The target is the archaeal DNA-directed RNA polymerase subunit Rpo4: MIGKEILEEKIIPQAEVREILEEILKNEEEPVYEQKVTLDFLRKFVKISREDAEKAIKELLNLSEKIKPKIAVKLVDLLPSDEDEVRAVFAKERFTLTNDEVGEILKVLDKYRPK

The starting nanobody, numbered sequentially along its chain: QVQLVESGGGLVQAGDSLRLSCAASGRTDSISLMAWFRQAPGKEREFVAAIFSLGSRTYYADSVRGRFTISKDNAKNTVNLRMNSLKSEDTAIYYCAAINLSGIIFSSDLDGNIYWGQGTQVTVSS

All structures here are computed, and each effect reflects how a model rates the predicted interface, not a measurement.

The first trial pairs F52Q in CDR2 with D109Y in CDR3, and is expected to enhance affinity greatly. Q52 rests against target F45, as the phenylalanine did, while Y109 grazes target Q35, where the aspartate had no lasting partner. Binder A50 also reaches target F45, and binder N113 gains a hydrogen bond to target T38. The fit may have tightened overall, though neither substitution can be credited alone. Both enter the baseline, the best design so far.

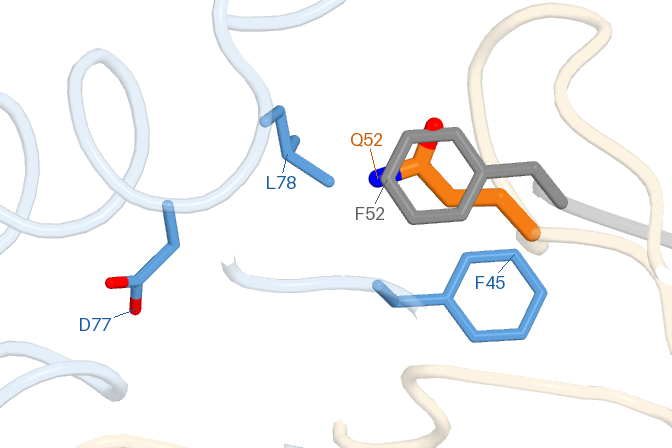
F52Q beside target F45, D77 and L78, with the old side chain gray, the new one orange and target residues blue. These views use one predicted model apiece and draw its polar contacts as dashes; some don't hold up in repeat predictions, and the text doesn't count them.

L101A, in CDR3, is predicted to be deleterious. The leucine lies against target Q14, F41 and L42, whereas alanine no longer reaches F41. The larger side chain probably covers this mostly hydrophobic patch better, and it stays.

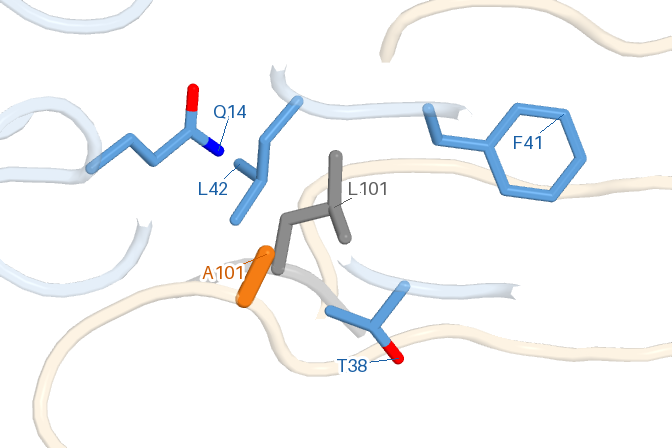
L101A with target Q14, T38, F41 and L42.

I104L, also in CDR3, is predicted to be neutral. Neither isomer makes a consistent target contact in this comparison, so moving the side chain's branch has little to act on. The baseline is unchanged.

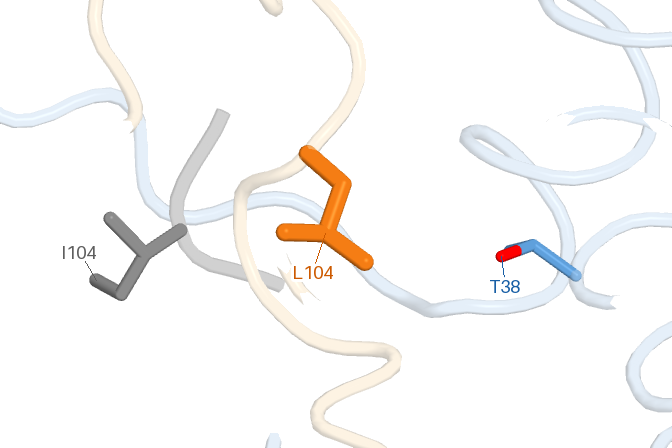
I104L and target T38, with the old binder overlaid on the new pose.

Combining L54A in CDR2 with I105T in CDR3 is expected to reduce affinity. L54 sits against target L78, but alanine only skims K74 and L78. Threonine trades I105's packing on target K10 for a brush with E8. Binder I104 and Y109 pick up target V17 and I20, respectively, while binder A50 loses target F41. Both substitutions remove hydrophobic surface, so either could be responsible, and neither is kept.

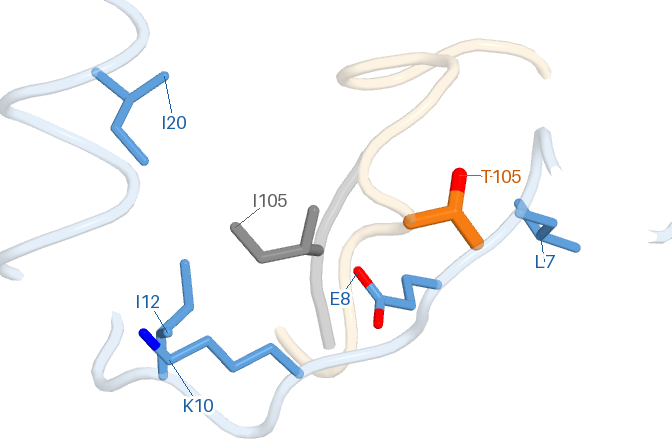
I105T among target L7, E8, K10, I12 and I20.

Y59V, in CDR2, comes out ahead in the prediction. Valine touches the same target residues as tyrosine, K44 and F45. Meanwhile, binder F47 gains target K44 and binder I105 gains target V17. A compact hydrophobic group may let its neighbors settle closer than the ring does. V59 joins the baseline.

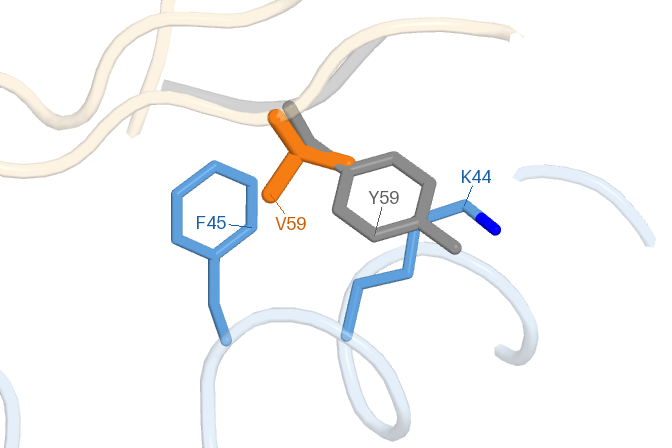
Y59V next to target K44 and F45.

The CDR3 pair L101N and F106L is predicted to be damaging. Asparagine holds on to target Q14 but gives up L42, while L106 leans on target L7, which the phenylalanine only grazed along with I12. The pose shifts, and binder I105 moves from target V17 to E9. The result fits the need for hydrophobic bulk suggested by L101A, though F106L may contribute. Both are dropped.

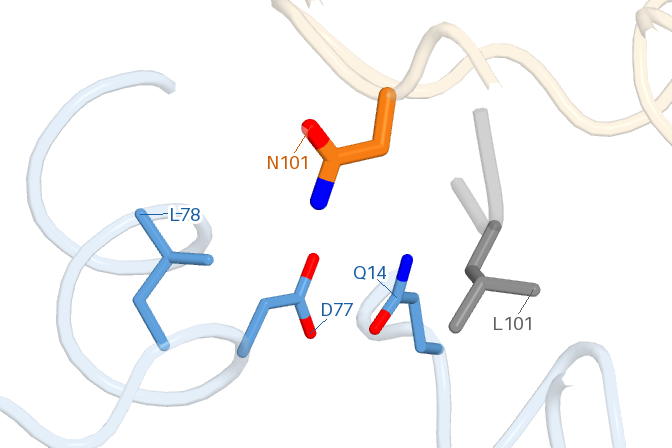
L101N with target Q14, D77 and L78, the old binder superimposed on the new pose.

L110I, in CDR3, is predicted to be tolerated, with no real gain. The leucine just reaches target E34, whereas isoleucine nestles against target L21 and Q35. Binder I105 loses target V17, perhaps offsetting the new packing. The baseline keeps L110.

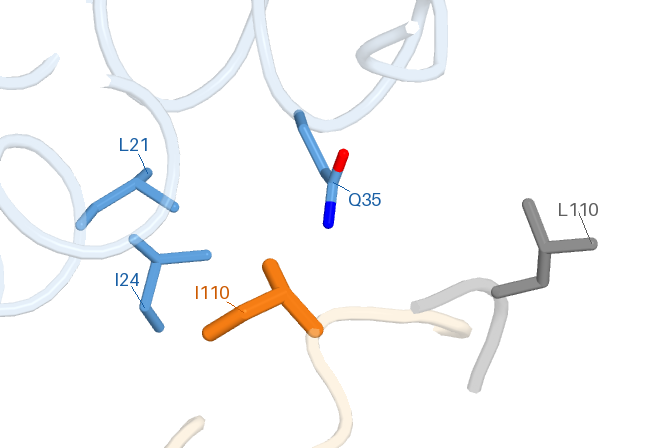
L110I near target L21, I24 and Q35, with the old binder placed on the new pose.

Together, I51Y in CDR2 and S107Y in CDR3 come out far behind in the prediction. Position 51 loses its faint contact with target F45, while Y107 reaches target I6, where serine had no stable partner. Binder R57 leaves target F45 for a salt bridge with E85, binder F106 gains target E9, and binder I105 loses target V17. One or both bulky rings may distort the loops, but the contacts do not show which. Neither is retained.

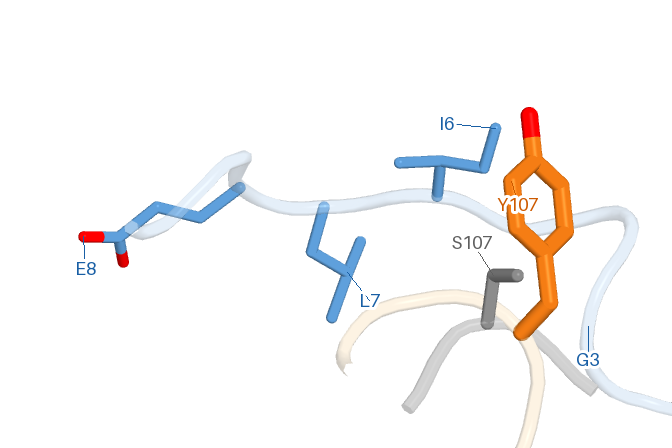
S107Y alongside target G3, I6, L7 and E8.

I104L returns, now on the baseline carrying V59, and is predicted to be neutral. This time leucine lies against target E8, where isoleucine has no persistent contact. Touching a charged side chain apparently offers a leucine little, and I104 stays.

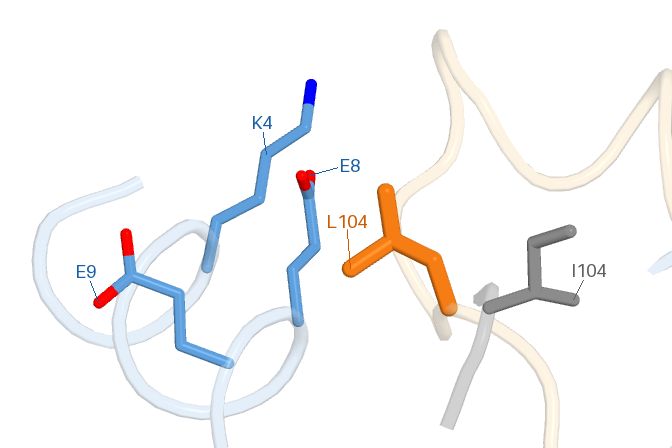
I104L with target K4, E8 and E9.

L33K, in CDR1, is expected to reduce affinity. Lysine keeps the leucine's contacts with target F41 and F45 and adds a hydrogen bond to target Q14. However, the pose shifts. Although binder I99 gains target T38, binder F37, F47 and R57 lose target V37, F41 and F45, respectively. A charge beside these aromatic rings probably costs more than the hydrogen bond returns, and L33 remains.

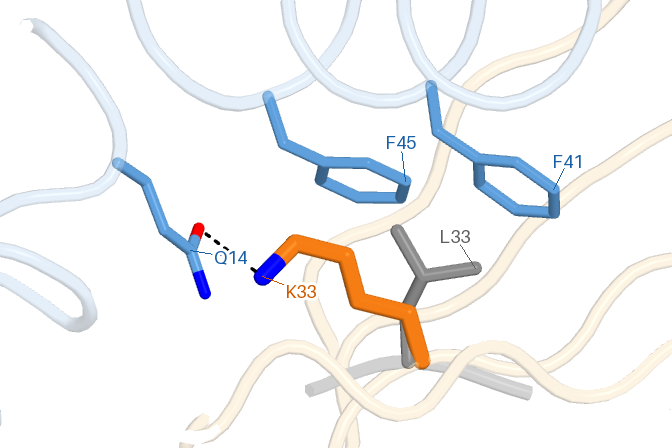
L33K beside target Q14, F41 and F45.

Y109K, in CDR3, is predicted to be neutral and is not adopted. The tyrosine touches target V32 in this baseline, while lysine finds no regular partner. The ring thus seems dispensable here. That hints that F52Q mattered more in the first trial, although removing the aspartate could also have helped.

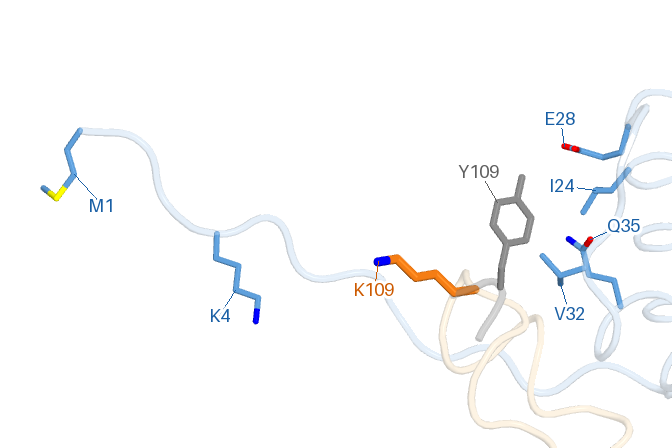
Y109K with target M1, K4, I24, E28, V32 and Q35.

G55L, in CDR2, is predicted to be beneficial. Glycine makes no sustained contact, but leucine reaches target L78, P80 and E85. Binder R57 swaps target F45 for a salt bridge with E85, and binder Q52 lets go of target L78. That salt bridge also appeared in the much poorer I51Y and S107Y design, so covering the nonpolar L78 and P80 is the likelier source of the gain. L55 is carried forward.

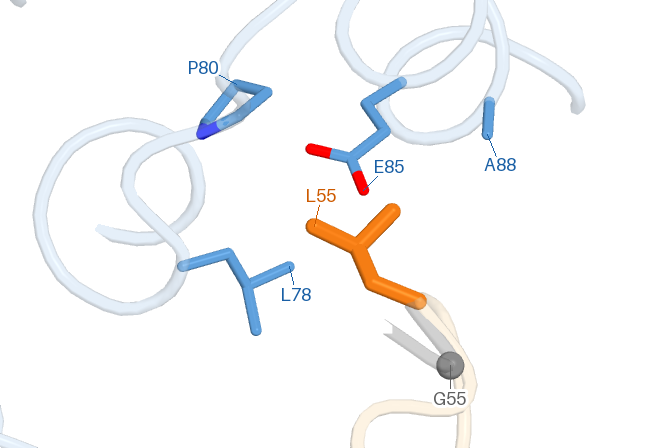
G55L among target L78, P80, E85 and A88.

D111G, in CDR3, leaves predicted affinity about the same. The aspartate has no firm contact, and glycine only brushes target E34, which gains hydrogen bonds from binder W116 and the backbone of binder G112. Removing an acid near a glutamate sounds helpful, but extra loop flexibility may cancel the benefit. D111 stays.

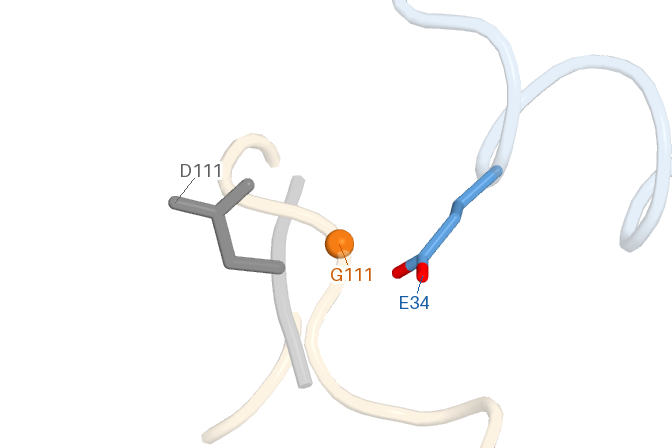
D111G and target E34.

S32N, in CDR1, is predicted to be tolerated without improving on the baseline. Serine and asparagine both sit at the fringe of target Q14, so one small polar group seems as good as the other.

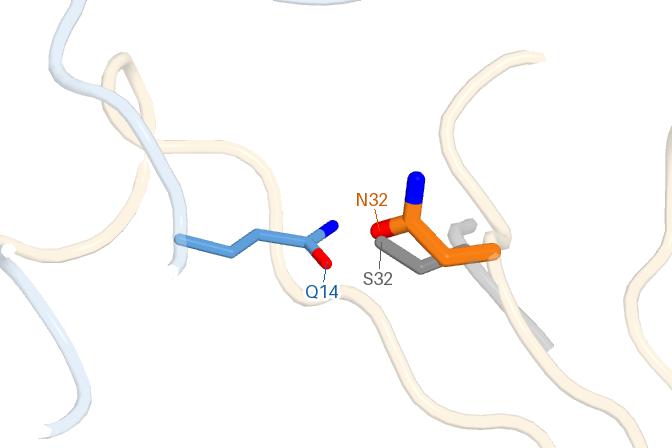
S32N next to target Q14.

A50L, in CDR2, is predicted to be severely damaging and is discarded. Both residues contact target F41 and F45, so the partners alone do not explain the drop. Most likely a methyl group already fills the space beneath these rings, and leucine crowds it.

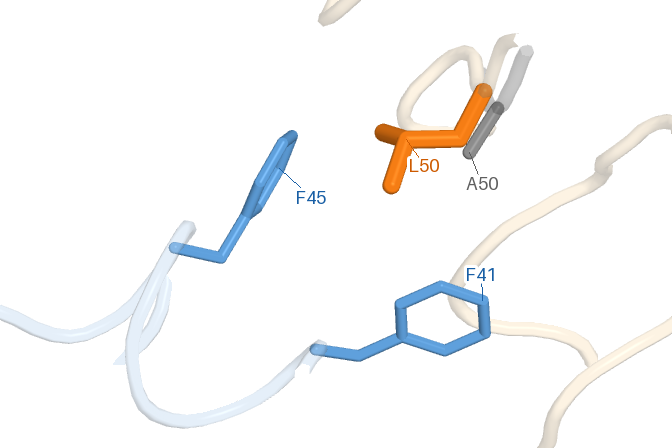
A50L against target F41 and F45.

S32N and L110I together are predicted to be neutral, as each was separately. N32 still only grazes target Q14. I110 sits more firmly on target Q35 than leucine, which skims E34 and Q35, and the backbone of binder S107 gains a hydrogen bond to that glutamine. These peripheral contacts seem to add little, and the baseline stands.

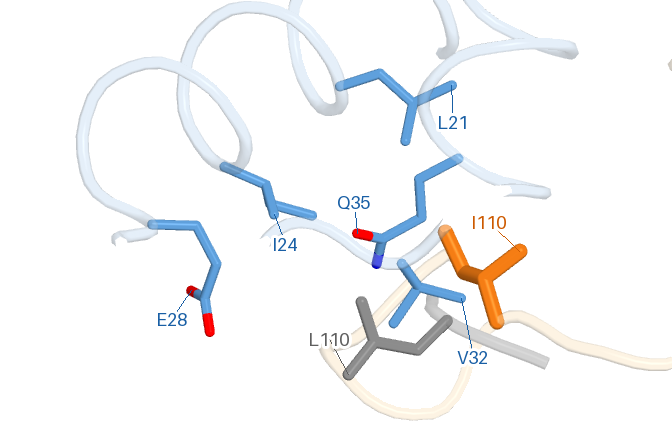
L110I with target L21, I24, E28, V32 and Q35.

The best design carries F52Q, G55L, Y59V and D109Y. It comes out far ahead of the start in the prediction, with a confidently modelled interface: QVQLVESGGGLVQAGDSLRLSCAASGRTDSISLMAWFRQAPGKEREFVAAIQSLLSRTVYADSVRGRFTISKDNAKNTVNLRMNSLKSEDTAIYYCAAINLSGIIFSSYLDGNIYWGQGTQVTVSS

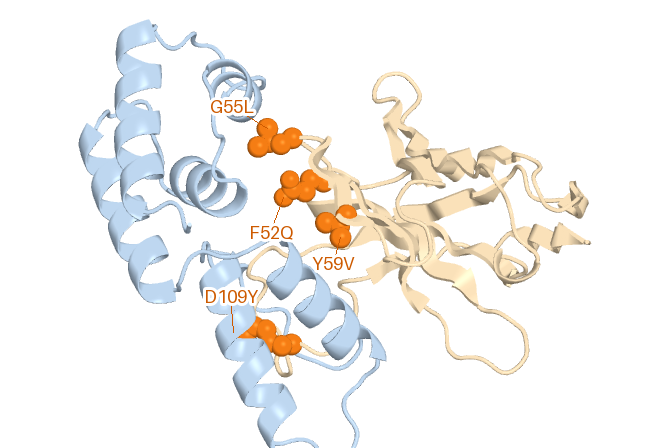
The final complex, with the target pale blue, the binder pale orange and the substituted side chains as orange spheres.

The predictions favor a close, mostly nonpolar fit around target F41 and F45, supplied by binder L33, F37, F47, A50, V59, I99 and L101, with Q52 alongside. Size matters at each site: position 50 is best left small, 59 does better with valine than tyrosine, and 101 prefers leucine's reach. Target L78 and P80 offer a second hydrophobic patch, served by leucines at 54 and 55, with binder R57 bonding to target E85 and the backbone of L78 and L79. Binder R45, N113, I114 and W116 hold the stretch from target Y33 to T38, although their roles are untested.

The predictions argue against bulk at binder position 50, lysine at 33, trimming the hydrophobic contacts, and adding tyrosines at 51 and 107 together. Positions 32, 104, 109, 110 and 111 tolerate the individual swaps tried on their baselines, but extra contacts there bring no expected gain in affinity.